A binder to this site on a Xanthomonadaceae helix-turn-helix domain-containing protein faced a mixed chemical problem. Acidic and basic side chains lay among nonpolar ones on helices and adjoining loops, so covering the hydrophobic surface also meant accommodating nearby charges. All structures and binding outcomes described here were computed rather than measured.

Target sequence: MFAARLLQARQLRGLSQRALGDRMGLGKEKGSSRINRYEHQVTAIGFDNLEKLAAVLDVPVAYLLADNAAMADAILELSKASQRQQASLALAIKGMTATPALAKALIRVLQLPKPEQDRIIQAVLGLLPDPTGKGEDT

Starting nanobody: QVQLQESGGGLVQAGGSLRLSCAASGTVSDINIRGWYRQAPGKERELVAGITSRGVTIYADSVKSRFTISRDNAKNTVYLQMNSLKPEDTAVYYCAATLRRDLAKLYWGQGTQVTVSS

Computed backbone of the complex, before any changes:
């Protein structure tokens, strides 16, 4: 879990094991070796080092503890939103979990060019009686 | 293009305080100052304090509770308040930054000398 998420975060940020270890302040040789041991599950990580690692990688701590890659990616995207937007997104996720066809439809819409997405969004909004939205900026 | 300017270093007596500032300037407004590193003669550069894009702070164990990092987003400036300074804090202090969307390249300031005398 952690080892795979560490690799995922490091690759996301374009950092070698050496570069990450150096930014952690662990020294070039010891830092690179420490990151390599984390990624190969040789050495357990302490909570203080987990916080520093997440901070240097600019990801939430929860990213590094996520069960799988998709959950980590969702955590990172959610962390970029304001608290109010996070609440709205959580409601949307709950709804899409309960109604899988809605999630399928959304994914197909998101694969379209932006102008078609906008047309579909306007069409859907036009069918709704109440403009109270779950709006989220990109 | 990206320029980082440290200030606030100098000579101070043990137990004293200094406040370092790091300001980013240039044509790229998407600069994230990541924190402060220091390098004493004959030693490797080490992380002193970091701050994330979300404002989460981290510290080296040797400076925890004595140093405080903060950011003024409006001025794109990061500060390091250093209290209860010790001779072992003597080093050149560097601020470091990345582009917001590209953490692979680290930009460094010129460094500011901090000397703590007993």

Residues were numbered sequentially along each chain, not by an antibody convention. In the starting design, the first baseline, binder R34 (CDR1), S53 and R54 (CDR2) converged on target D58. Binder T52 and I58 lay against target A55, while CDR3 gathered around target R23.

## I58Y + L106E

Predicted affinity for I58Y + L106E was compromised. Binder I58 had rested on target K52 and A55, and L106 in CDR3 on target R23. The variant gave no reliable pose, and neither mutation could be blamed individually.

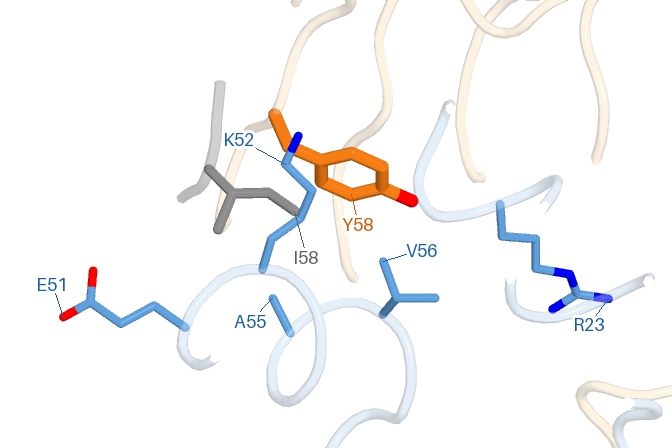
I58Y beside target K52, A55 and V56, with the old side chain gray, the new one orange and target residues blue. Throughout, dashed lines are the polar contacts of just the one model drawn; the text counts only contacts that most of the models share.

## A104H

In the presence of A104→H, modelled binding appeared greatly diminished. This CDR3 alanine had hydrogen-bonded to target R23 through its backbone. A bulky ring may have displaced the loop, although no dependable structure confirmed this.

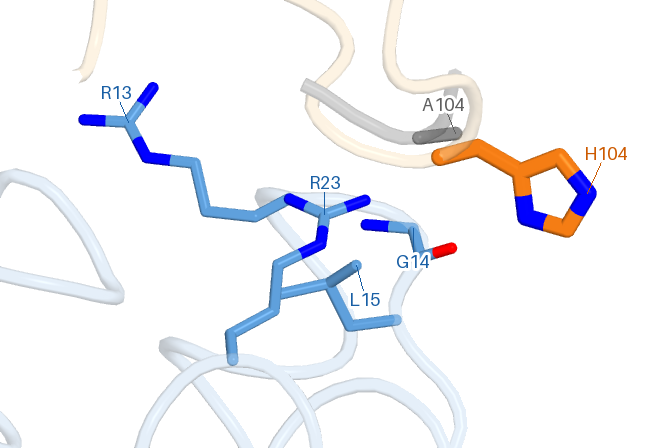
A104H near target R13, G14, L15 and R23.

## T98K + L103I

T98→K + L103→I altered CDR3 and greatly loosened the predicted grip. Binder T98 had grazed target R23, while L103 had contacted target R13 and made a backbone hydrogen bond to R23. The new arrangement was uncertain; repulsion between lysine and R23, or awkward packing of the β-branched isoleucine, could have contributed.

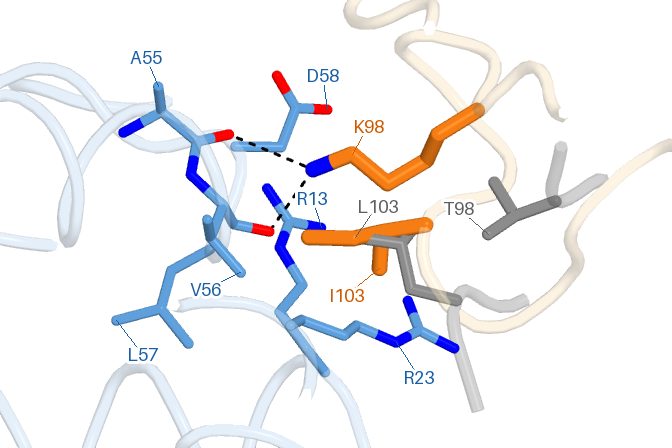
L103I and T98K with target R13, R23 and D58.

## R54H

When R54→H was applied, binding was expected to weaken sharply. Binder R54 had formed a salt bridge with target D58, hydrogen-bonded to the V59 backbone and leaned on P60. Histidine, shorter and mostly neutral, probably could not reproduce these contacts, and the complex was not confidently placed.

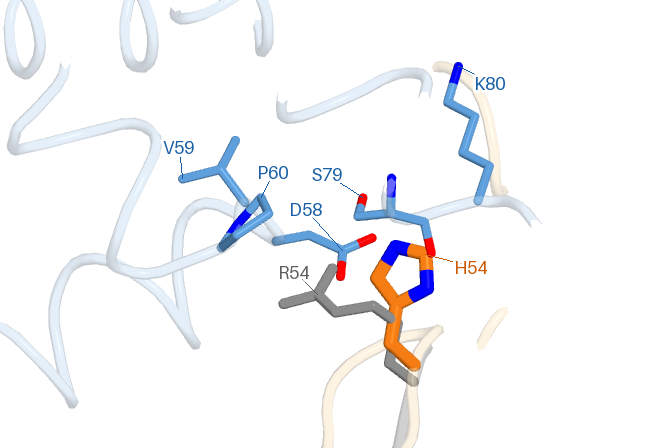
R54H beside target D58, V59 and P60.

## R54K

Predicted affinity for R54→K was reduced. Although the pose was unreliable, the loss was milder than with histidine, suggesting that positive charge helped near target D58 but that arginine's reach and hydrogen bonding also mattered.

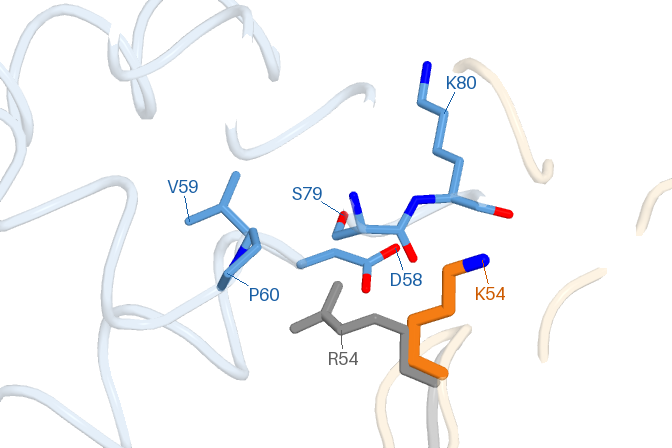
R54K beside target D58, V59 and P60.

## L103W

With L103→W, modelled binding appeared enhanced. Leucine had packed against target R13; tryptophan also reached L15, R23, L57 and D58 and kept the backbone hydrogen bond to R23. Binder A104 gained contact with target G14. The broad indole probably covered this patch more fully, and the variant became the baseline.

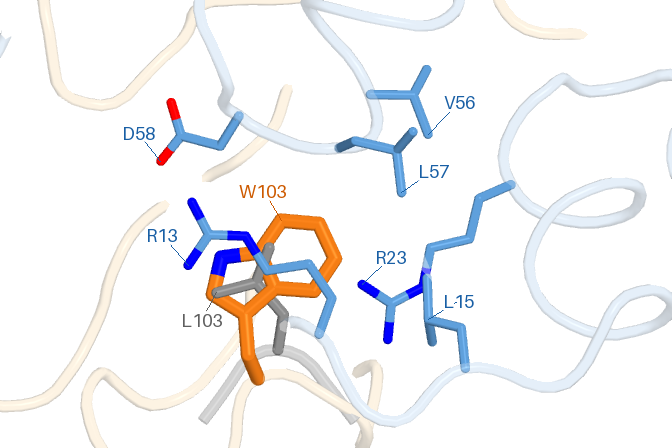
L103W among target R13, L15, R23, L57 and D58.

## I58D + W103R

The mutations I58→D + W103→R loosened the predicted grip severely, leaving no trustworthy pose. Both put charges at packing positions. Aspartate offered little nonpolar surface to target A55, while arginine may have been repelled by target R13 and R23.

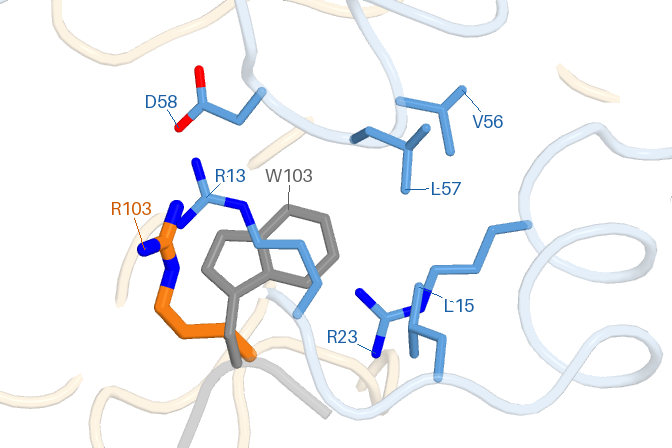
W103R, laid onto the earlier design's pose, near target R13, L15 and R23.

## R34N + A104W

With R34→N + A104→W applied, binding was expected to weaken greatly. Asparagine could not preserve the salt bridge to target D58, and tryptophan may have crowded target G14 and R23. The geometry remained unresolved, and either change could have been responsible.

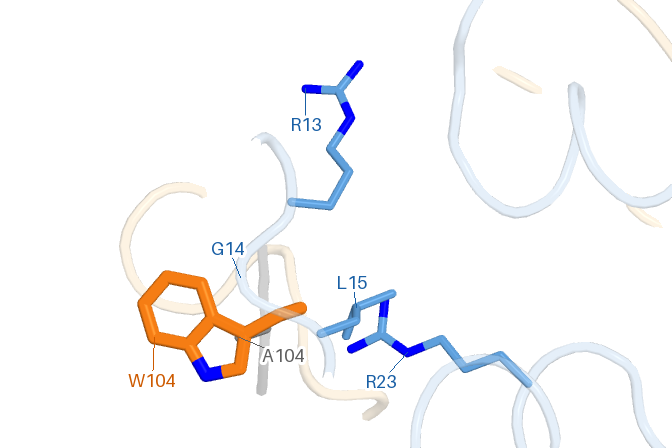
A104W, laid onto the earlier design's pose, near target G14 and R23.

## T52S + W103N + L106I

Predicted affinity for T52→S + W103→N + L106→I was severely compromised. The replaced residues had covered target A55, the patch around L15, and R23, respectively. Loss of the indole was a plausible cause, but it was not isolated, and no credible pose emerged.

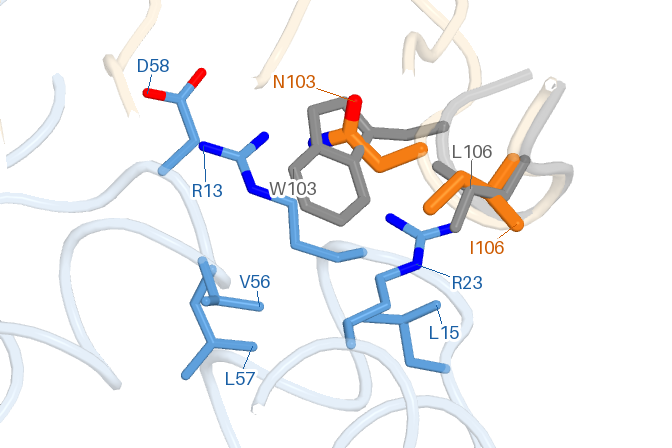
W103N and L106I with target R13, L15 and R23.

## N32T + I58L + Y59R

In the presence of N32→T + I58→L + Y59→R, computed binding appeared much diminished. Binder N32 in CDR1 had lacked a steady contact, whereas I58 had packed against target K52 and Y59 had brushed it. Arginine near that lysine may have been unfavorable, though the new contacts could not be established.

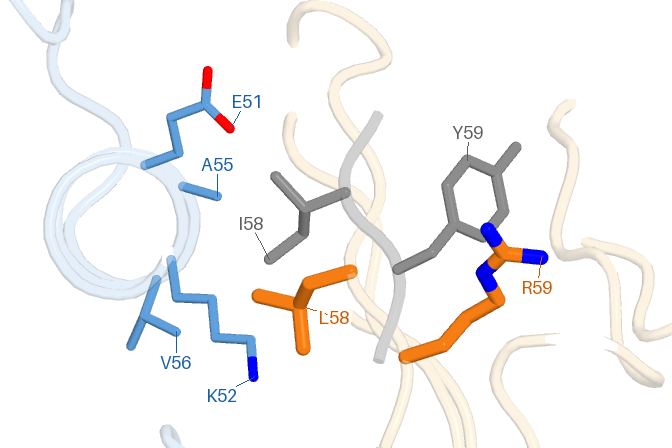
I58L and Y59R near target E51, K52 and A55.

## S53A

Altering the binder by S53→A loosened its predicted grip. Serine had hydrogen-bonded to target D58 through both backbone and side chain, whereas alanine scarcely reached it. Losing those bonds to the carboxylate probably explained the decline.

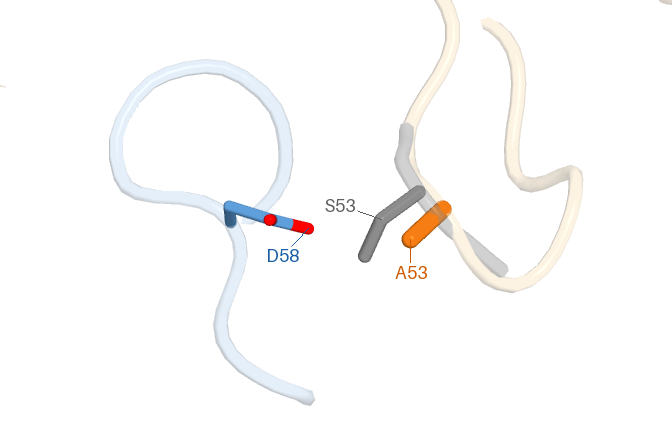
S53A beside target D58.

## S53W

When S53→W was introduced, binding was expected to weaken markedly. Tryptophan likewise lost the hydrogen bonds and only skimmed target D58, its bulk perhaps fitting poorly. Gains elsewhere, including hydrogen bonds from binder R34 and E44 to the backbones of target A55 and K28, evidently did not compensate.

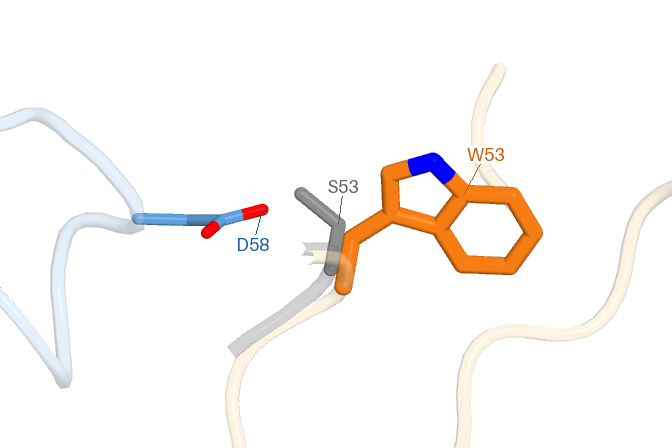
S53W beside target D58.

## I58L + T98D

Predicted affinity for I58→L + T98→D was essentially unaltered. Binder D98 formed a salt bridge with target R23, but L58 kept target A55 while losing K52. Binder A104 also lost its contacts, and R34 approached the like-charged R23. Gains and losses plausibly cancelled, and the baseline still carried only L103→W.

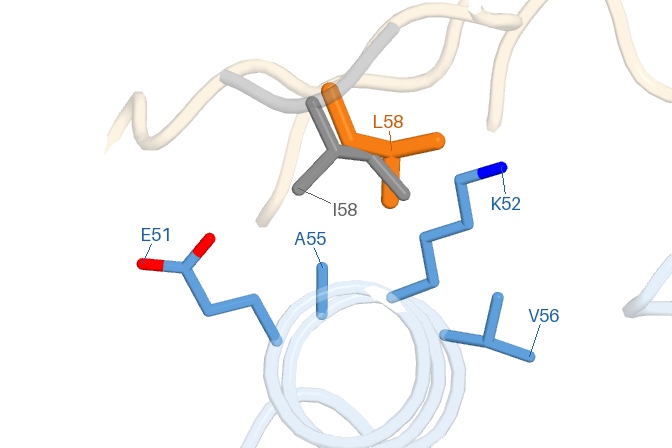
I58L near target K52 and A55.

## R54S + I58H + T98S

With R54→S + I58→H + T98→S, modelled binding appeared sharply diminished. In this baseline, binder R54 had lain against target S79, I58 against K52 and A55, and T98 at the edge of R23. Lost CDR2 packing was a possible cause, but the predicted complex was too uncertain to tell.

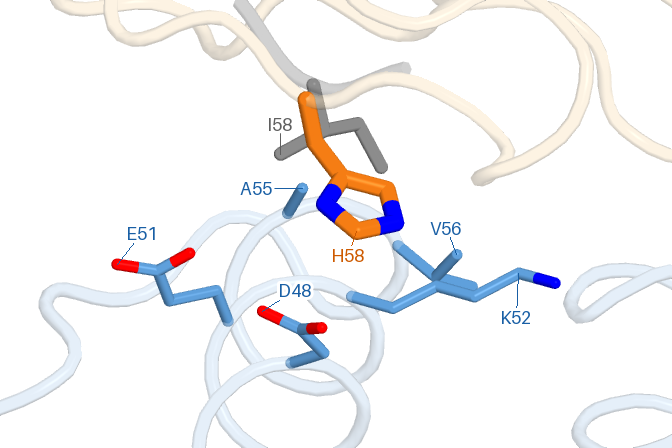
I58H near target E51, K52 and A55.

## T52H + S53A

The binder was altered by T52→H + S53→A, and its predicted grip tightened. The pose shifted: H52 extended threonine's contact with target A55 to V56, and A53 packed against target A55 and D58 in place of serine's hydrogen bonds. Binder R34 lost its salt bridge, framework Y37 moved from target R23 to D22, and binder R54 regained the target V59 backbone.

Because S53→A alone had been unfavorable, histidine apparently made the difference, perhaps by supporting a pose that suited alanine. Both mutations entered the baseline.

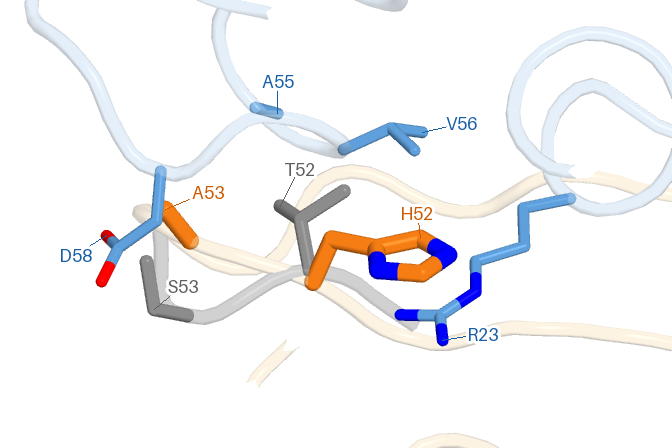
T52H and S53A near target A55, V56 and D58, with the old binder laid onto the new pose.

## T98E + K105W + L106E

When T98→E + K105→W + L106→E was applied, binding was expected to strengthen. In CDR3, E98 turned a marginal contact with target R23 into a salt bridge. E106 barely met that arginine, on which leucine had packed, and W105 lacked a steady partner where lysine had grazed it.

Binder R34 also packed against R23 despite their like charges, and W103 lost its backbone hydrogen bond. The salt bridge was the likeliest benefit, although no variant isolated it. All three mutations were carried forward.

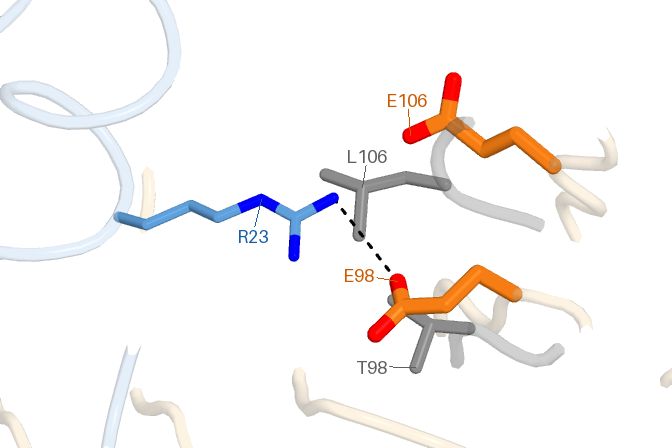
T98E and L106E beside target R23.

## R54Y + I58T + E106D

Predicted affinity for R54→Y + I58→T + E106→D was heavily compromised. Tyrosine could not retain the salt bridge that binder R54 now made with target E51, and threonine offered less nonpolar surface to target M24, K52 and V56. Binder E106 had been peripheral, so CDR2 seemed the likelier source, though no secure pose supported this.

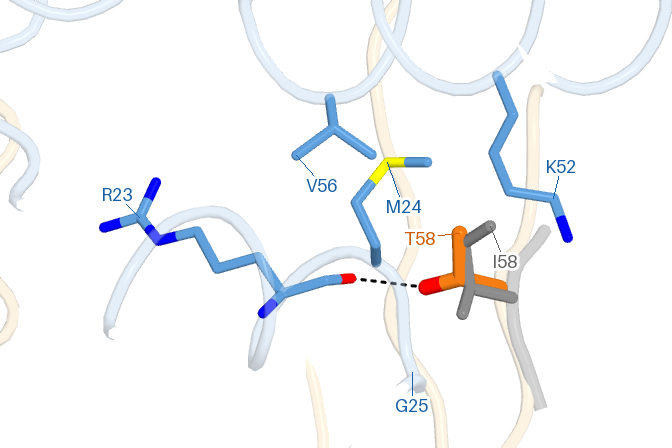
I58T near target M24, K52 and V56.

## Requirements of the site

The best design combined T52→H + S53→A + T98→E + L103→W + K105→W + L106→E. Its interface was confidently modelled, and it was predicted to bind far better than the starting nanobody.

Final sequence: QVQLQESGGGLVQAGGSLRLSCAASGTVSDINIRGWYRQAPGKERELVAGIHARGVTIYADSVKSRFTISRDNAKNTVYLQMNSLKPEDTAVYYCAAELRRDWAWEYWGQGTQVTVSS

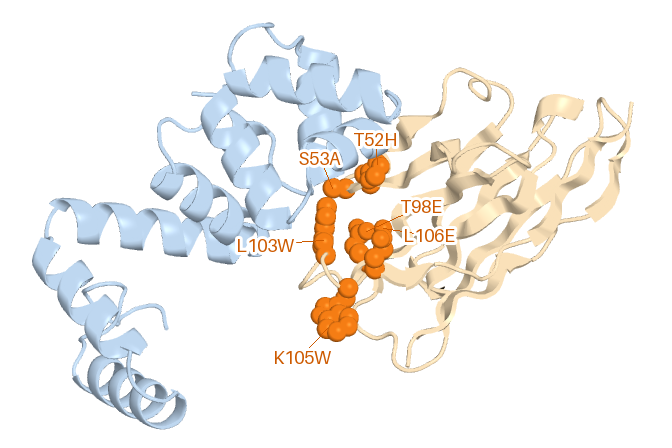
The final complex, with the target pale blue, the binder pale orange and side chains differing from the start as orange spheres.

The predictions favored a broad aromatic side chain at binder position 103, covering target R13, L15, R23, L57 and D58. They tentatively favored an acid at 98 opposite target R23, although the aspartate-containing variant brought no net gain. In CDR2, they favored histidine at 52 paired with alanine at 53 against the target helix around A55, arginine at 54 for a carboxylate and the V59 backbone, and a nonpolar residue such as isoleucine at 58.

The changes to avoid, on these predictions, were bulk at binder positions 53 and 104, replacement of R54, and removal of the S53 hydroxyl without the accompanying histidine. Polar or charged residues at 58 and 103 also appeared unfavorable, although that evidence came only from combined mutations.